Antibody variants against a DinB superfamily protein

The target is a DinB superfamily protein from Planctomycetota, and the sequence used here may be a single domain of it. The site is mostly helical, mixing small and hydrophobic side chains with glutamines and charged residues.

Target sequence: MPIESTPNHNIRPQGDSAADAFIAESRQTLDSAQQKIVHCLDQLTEDDLQWRPFPSANSLQMIVLHLCGNVRQWIMHGVGEQPDVRNRPQEFAEQPRLAKAVLLAQLSQTIADADAVLREFDIQRLTEARNVQGFDANLLSVIYDSVSHFVGHTHQIVYITRLRLGDAYRFAWVPEGIDRAQGGE

Starting antibody Fv: VH: QVQLVQSGAEVKKPGASVKVSCKGSGYEFKGFPIHWVRQAPGQRLEWIGEINPFFNVTKYNQKFKGRVTLTVDISASTAYMELSSLRSEDTAVYYCARILPIEFLPSFGQIWGQGTLVTVSS VL: DVVMTQSPLSLPVTPGEPASISCRSSQSLLYTSGYNYLNWYLQKPGQSPQLLIYGASNRASGVPDRFSGSGSGTDFTLKISRVEAEDVGVYYCMQTGYIKKTFGQGTKVEIK

Predicted structure:
Amino acid sequence: MPIESTPNHNIRPQGDSAADAFIAESRQTLDSAQQKIVHCLDQLTEDDLQWRPFPSANSLQMIVLHLCGNVRQWIMHGVGEQPDVRNRPQEFAEQPRLAKAVLLAQLSQTIADADAVLREFDIQRLTEARNVQGFDANLLSVIYDSVSHFVGHTHQIVYITRLRLGDAYRFAWVPEGIDRAQGGE
Amino acid sequence: QVQLVQSGAEVKKPGASVKVSCKGSGYEFKGFPIHWVRQAPGQRLEWIGEINPFFNVTKYNQKFKGRVTLTVDISASTAYMELSSLRSEDTAVYYCARILPIEFLPSFGQIWGQGTLVTVSS
Amino acid sequence: DVVMTQSPLSLPVTPGEPASISCRSSQSLLYTSGYNYLNWYLQKPGQSPQLLIYGASNRASGVPDRFSGSGSGTDFTLKISRVEAEDVGVYYCMQTGYIKKTFGQGTKVEIK
Repeated sequence: MPIESTPNHNIRPQGDSAADAFIAESRQTLDSAQQKIVHCLDQLTEDDLQWRPFPSANSLQMIVLHLCGNVRQWIMHGVGEQPDVRNRPQEFAEQPRLAKAVLLAQLSQTIADADAVLREFDIQRLTEARNVQGFDANLLSVIYDSVSHFVGHTHQIVYITRLRLGDAYRFAWVPEGIDRAQGGE
Repeated sequence: QVQLVQSGAEVKKPGASVKVSCKGSGYEFKGFPIHWVRQAPGQRLEWIGEINPFFNVTKYNQKFKGRVTLTVDISASTAYMELSSLRSEDTAVYYCARILPIEFLPSFGQIWGQGTLVTVSS
Repeated sequence: DVVMTQSPLSLPVTPGEPASISCRSSQSLLYTSGYNYLNWYLQKPGQSPQLLIYGASNRASGVPDRFSGSGSGTDFTLKISRVEAEDVGVYYCMQTGYIKKTFGQGTKVEIK
């Protein structure tokens, strides 16, 4: 006779609304995408970061700086209400070469700053109106669009990395844990 | 050798301002954020704020709202902290530090300046 | 504000014996894939703070293996397996997971 098989009934709420889940997923997605970018750039030479398949294409340096600019404008300014101090026009054309260490440090700082904004965000504000970069949106759209944009360019970086490395490209198949170890260990 | 070297000790009267400098050397100054932290005698460390020299973005501890200004001069590889409307409780050692996100600490470490004593007395 | 609370605030030790310092956070510091935004520092007399542990459990470069960190979420511990004379000073925990960074009160470790 079984002694007792009564399930452990956990009544304690998880504090998990759809809005909380959206924020948590947004934060995890940015972190995972950043780790993928780090994984790519760690395999590349300094010259590879400047490579362009043709003169009007973007280099990896340009793409990384563009990601930092977007996240700082949309998350830190749009959501976090920090000043929009972005260098606009952005004529990255023929920008001075930056060391890989500088690019990776700025990317990591950008994602850490965005993560702090989202971690402190009051989820009741998700439907508030906001004008970001001249677009009228709500804060949910602002977060979603910035995160989606980041992921899109992350896969662009993966593809460019594979074009440069060919069969030498080392895949990262394990979720977040291994990708984080490149920067956190 | 990577280091942060701060300006010398200062003695100020209440109501005055102080500007502490923090010169970085041995690394690409523009690439890395600078944090400012203070420690009053016998007290805990207290974060003042941070500046990202690349994007010229600042964050401040609200306790210092309106009294602190962080700036950089990239060509001189120097960060500055200006604290205005000084009070006797602002007497502290002020540190600058290059603090990076945890993902980069194994590669770049964390660097602190030697500290600058600011004494505010009548 | 995220309040960081250390215990004990004063810790006299005999050289060669272990030491343990507790740090509690008023908010969870556990984020992304089990990572905790918690650092430990040692400030030796007359010196700037020195990073010992980052991410709750990772030793900084050059830090002896007698130092170890553990814990997750809101409760963290720094251990020194065998205290040496050079380990005297004030130990601080610091959270870096929120926009405003905050430190614990400090734990003064000194030789009896």

Antibody residues are marked HC (heavy chain) or LC (light chain), and unmarked residues belong to the target. Numbering is sequential along each chain and follows no antibody scheme. All structures and binding changes described here come from computation, and none has been checked by experiment. Each candidate is compared with the reference, meaning the best design so far, which at first is the starting Fv.

1. With LC Ser33→Gly, predicted affinity is lower. This CDR-L1 serine has no consistent contact with the target, and the candidate cannot be placed reliably, so contacts do not explain the result. Glycine may make the loop too flexible.

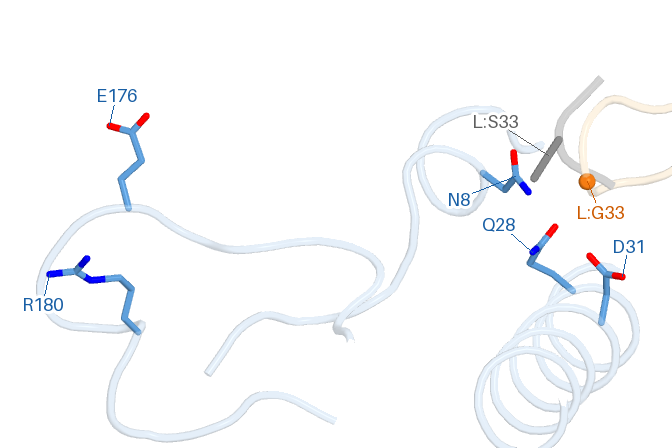
LC Ser33→Gly, with the old side chain in gray, the new residue in orange and target residues, including Asn8, Gln28 and Asp31, in blue. Dashes in these pictures mark polar contacts in a single prediction; only those that persist from model to model count as bonds in the text.

2. LC Tyr35→Trp is inferior by the score. The tyrosine, also in CDR-L1, has no regular partner on the target. With the larger ring the modelled complex is uncertain, and the cause remains unclear.

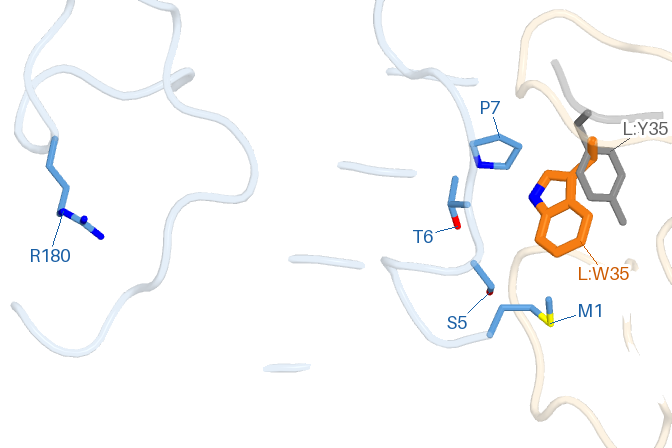
LC Tyr35→Trp, shown with target Met1, Ser5, Thr6, Pro7 and Arg180.

3. HC Ile99→Pro is predicted to be damaging. The isoleucine, at the start of CDR-H3, only grazes Gln109, and the candidate has no dependable binding geometry. Proline restricts the backbone and removes its amide hydrogen, so it may distort the loop.

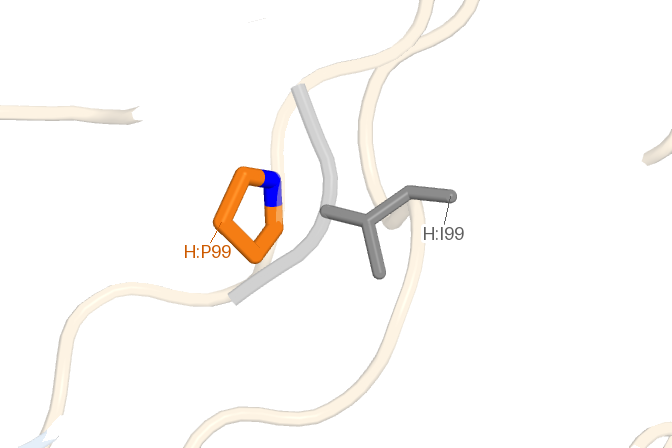
HC Ile99→Pro, with no target residue near enough to draw.

4. HC Phe55→Asp lowers predicted affinity. In the reference, this CDR-H2 ring rests against Cys68, Arg72 and Gln106. Aspartate could in principle pair with Arg72, but no convincing complex emerges, which suggests that a charge cannot replace the ring's broad surface.

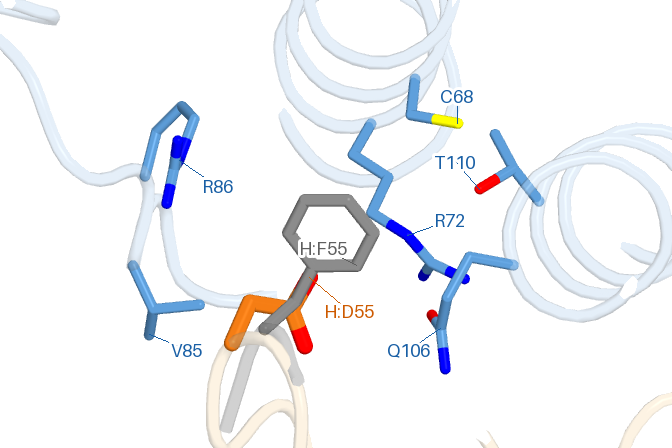
HC Phe55→Asp, overlaid on the reference pose near target Cys68, Arg72 and Gln106.

5. The candidate with HC Asn52→Ser is inferior by the score. The CDR-H2 asparagine hydrogen-bonds to Gln106. Serine may be too short to do the same, although the candidate's placement is too uncertain to show this.

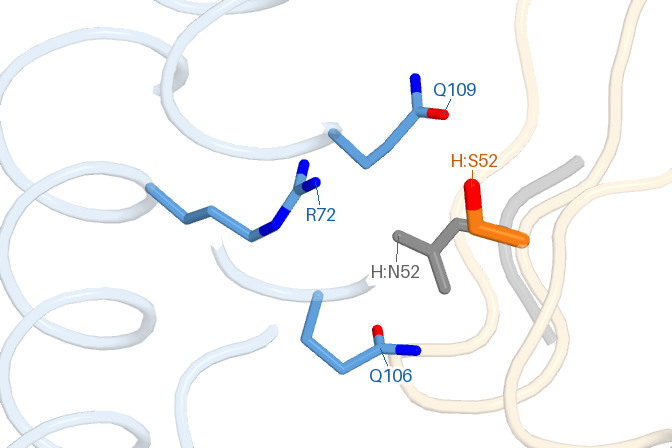
HC Asn52→Ser beside target Arg72, Gln106 and Gln109.

6. Predicted affinity is lower with HC Glu28→Arg. The CDR-H1 glutamate lies against Val102, and the edit both reverses its charge and adds length. Without a trustworthy model of the new complex, neither change can be singled out.

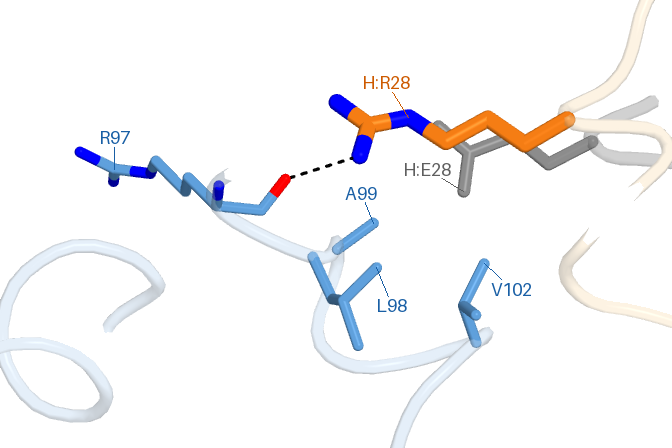
HC Glu28→Arg with target Arg97, Leu98, Ala99 and Val102.

7. LC Tyr37→Phe is predicted to be damaging. This CDR-L1 tyrosine brushes Asp115 and Arg119, and the edit leaves the antibody's position unresolved. Phenylalanine keeps the ring but drops the hydroxyl, so perhaps a bulky ring suits these charged neighbours less well without its polar tip.

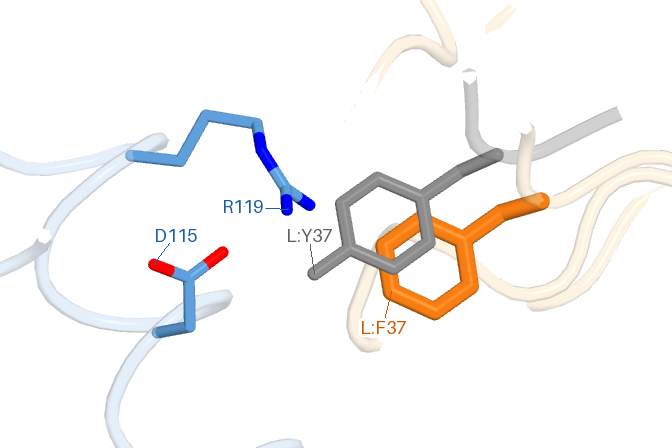
LC Tyr37→Phe beside target Asp115 and Arg119.

8. HC Asn52→Tyr gives lower predicted affinity. A large ring replaces the small amide that bonds to Gln106, and no reliable arrangement is found. Since serine also fares poorly, the position probably depends on asparagine's particular reach and shape.

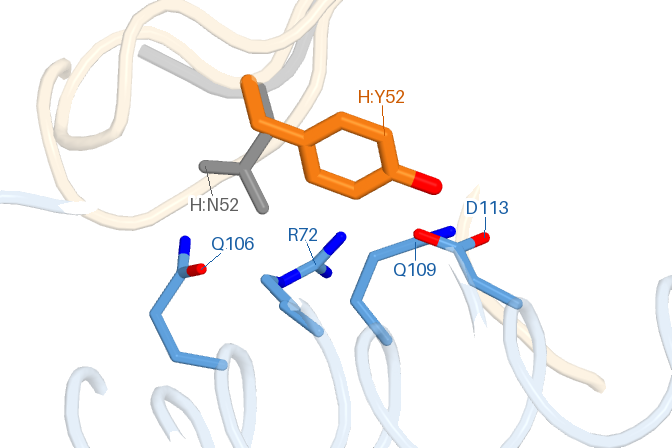
HC Asn52→Tyr, overlaid on the reference pose with target Arg72, Gln106, Gln109 and Asp113.

9. By the score, HC Phe54→Asp is inferior, and the starting Fv remains the reference. This CDR-H2 phenylalanine nestles against Leu65, Leu98 and Gln106. The aspartate's contacts cannot be assigned, but burying a charge beside leucines is likely to be costly.

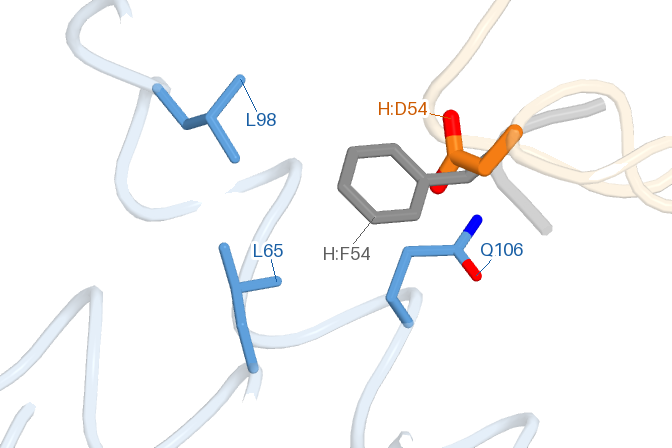
HC Phe54→Asp, overlaid on the reference pose with target Leu65, Leu98 and Gln106.

10. With HC Ser107→Arg, predicted affinity is much higher. The CDR-H3 serine has no lasting contact, whereas arginine forms a salt bridge with Asp42 and lies against target Leu104. Its length probably lets it reach the acid while covering nonpolar surface along the way. Elsewhere, HC Phe54 gains contact with Val102, and HC Phe104 with Val38. This candidate becomes the reference.

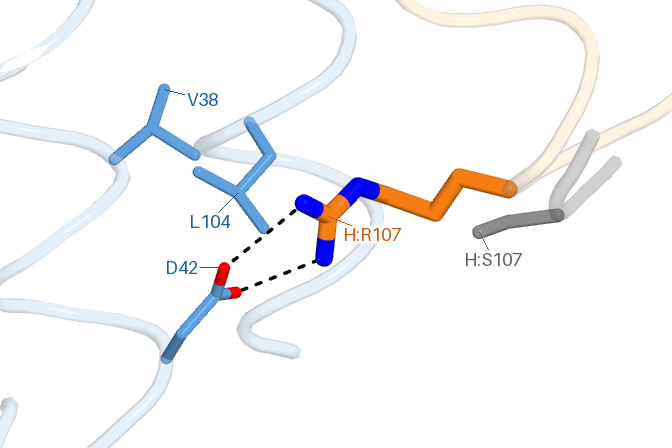
HC Ser107→Arg with target Val38, Asp42 and Leu104.

11. HC Phe32→Val is predicted to be severely damaging. The CDR-H1 ring covers Ala105, and with valine the complex is no longer well defined. Alanine projects very little from a helix, so the antibody probably has to supply the bulk that closes the gap.

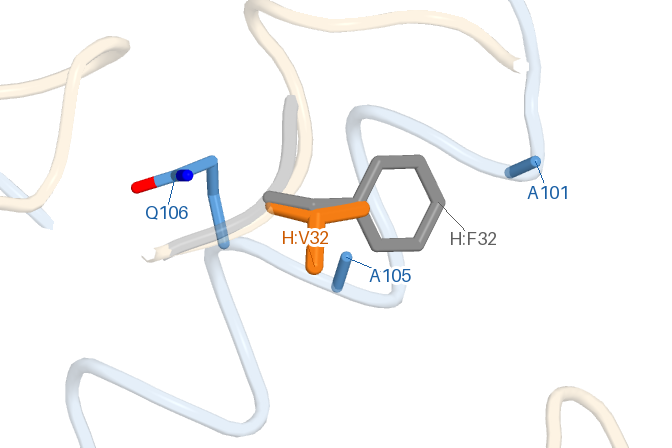
HC Phe32→Val, overlaid on the reference pose with target Ala101, Ala105 and Gln106.

12. HC Phe55→His is far inferior by the score. Histidine stays against Arg72 and adds a hydrogen bond to it, but gives up the packing with Cys68 and Gln106. A hydrogen bond from HC Glu50 to Gln109 also disappears. Together with the aspartate result, this suggests that broad nonpolar contact matters more here than a polar partner for Arg72.

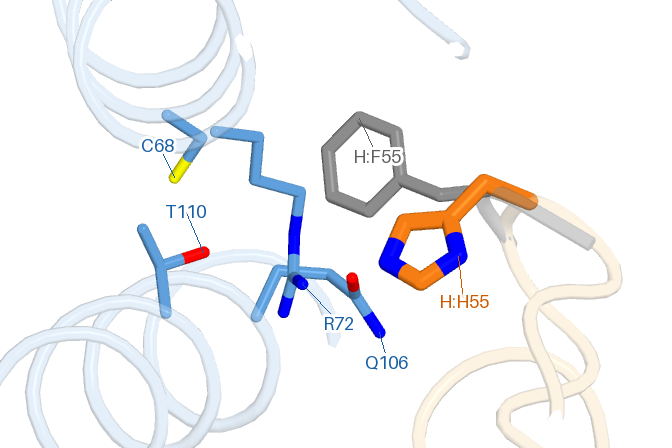
HC Phe55→His among target Cys68, Arg72, Gln106 and Thr110.

13. HC Phe104→Leu is far superior by the score and is carried forward. In CDR-H3, the phenylalanine touches target Val38, Leu104 and Ser108. Leucine trades Val38 for Ala105 and keeps the others, so its smaller, branched shape may fit this helix more closely. The bond from HC Glu50 to Gln109 is lost here too, so that loss alone is unlikely to explain candidate 12.

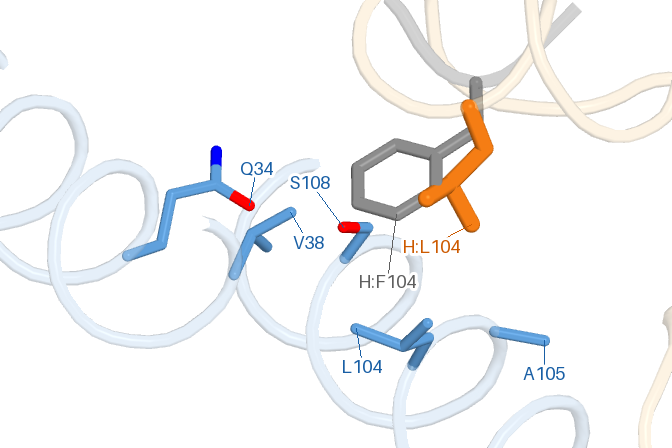
HC Phe104→Leu with target Gln34, Val38, Leu104, Ala105 and Ser108.

14. HC Asn52→Ser, now made on the updated reference, lowers predicted affinity. This time the contacts can be read: serine lacks the hydrogen bond to Gln106 and only skims Gln109. That supports the idea that it is too short.

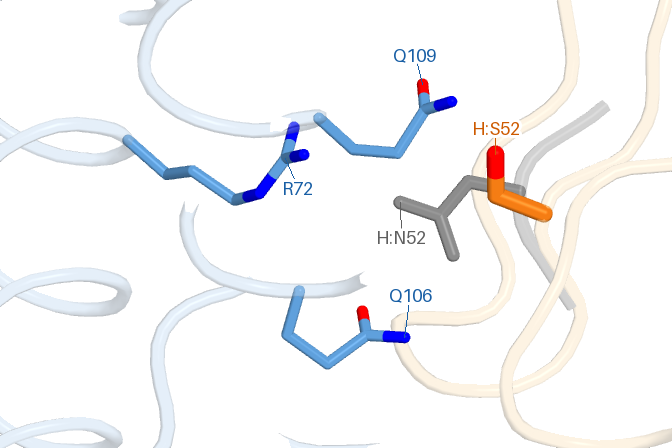
HC Asn52→Ser, shown with target Arg72, Gln106 and Gln109.

15. LC Tyr37→Leu is predicted to be advantageous and joins the reference. Before the edit, the tyrosine hydrogen-bonds to Asp115 and leans on Arg119, whereas leucine makes only glancing contact with Arg119. These local losses do not explain the gain. However, LC Thr32 acquires a hydrogen bond to Asp31, and LC Ile99 comes against Ala116. Removing the ring, which phenylalanine retains in candidate 7, may let the light-chain loops settle better, though the two edits are made on different references.

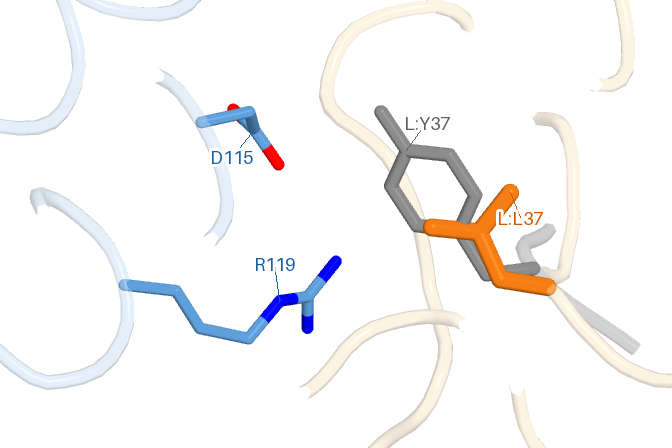
LC Tyr37→Leu beside target Asp115 and Arg119.

16. LC Leu30→Asn is predicted to be tolerated, with essentially no change, and is not carried forward. Both residues hydrogen-bond to Arg119 through the CDR-L1 backbone, which probably explains why the swap matters little. A new backbone bond from LC Ser33 to Gln28 brings no evident benefit.

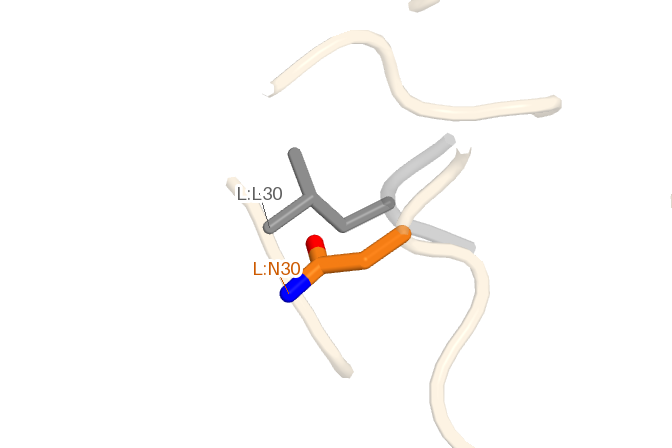
LC Leu30→Asn, with no target residue close enough to appear.

17. For HC Leu104→Gly, predicted affinity is lower, and the reference stands. Lacking a side chain, glycine loses the packing with target Leu104, Ala105 and Ser108. HC Phe32 also parts from Ala101, HC Val57 from Val85, and LC Ile99 from Ala116, which suggests that the leucine helps seat the wider interface.

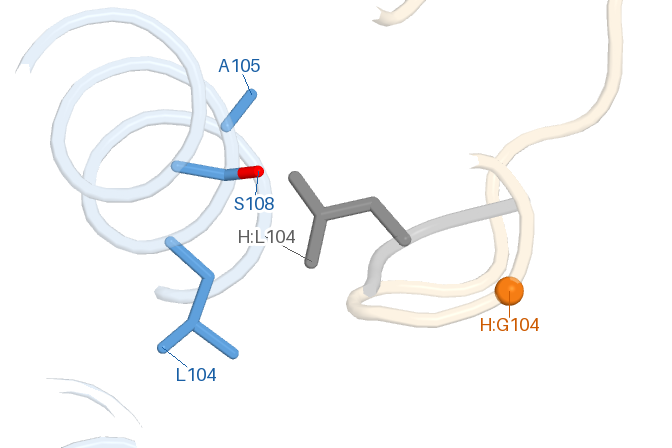
HC Leu104→Gly with target Leu104, Ala105 and Ser108.

The best design overall is candidate 15, which combines HC Ser107→Arg, HC Phe104→Leu and LC Tyr37→Leu. Its predicted affinity is much higher than that of the starting Fv, and its interface is modelled with confidence.

Final sequence: VH: QVQLVQSGAEVKKPGASVKVSCKGSGYEFKGFPIHWVRQAPGQRLEWIGEINPFFNVTKYNQKFKGRVTLTVDISASTAYMELSSLRSEDTAVYYCARILPIELLPRFGQIWGQGTLVTVSS VL: DVVMTQSPLSLPVTPGEPASISCRSSQSLLYTSGYNLLNWYLQKPGQSPQLLIYGASNRASGVPDRFSGSGSGTDFTLKISRVEAEDVGVYYCMQTGYIKKTFGQGTKVEIK

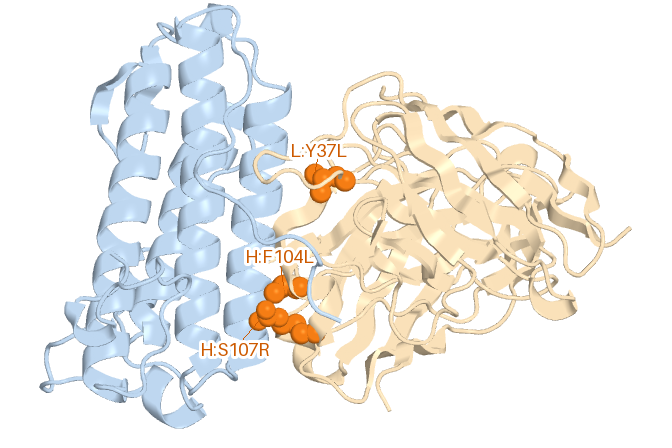
The whole final complex, with the target in pale blue, the antibody in pale orange and side chains that differ from the start as orange spheres.

Against this target, the predictions favor close hydrophobic packing from the heavy chain, supported by well-placed polar groups. They prefer phenylalanine at HC 32 over Ala101 and Ala105, at HC 54 against Leu65 and Leu98, and at HC 55 against Cys68 and Arg72. At HC 104, a mid-sized leucine does better than phenylalanine or glycine. The favored polar partners are arginine at HC 107 for Asp42 and asparagine at HC 52 for Gln106.

In the final model, the light chain engages Asp31, Arg119 and Glu120, partly through its backbone, and leucine is preferred to tyrosine at LC 37 despite little direct contact. The predictions argue against smaller or more polar replacements for those three phenylalanines, glycine at LC 33, proline at HC 99, arginine at HC 28, tryptophan at LC 35 and phenylalanine at LC 37.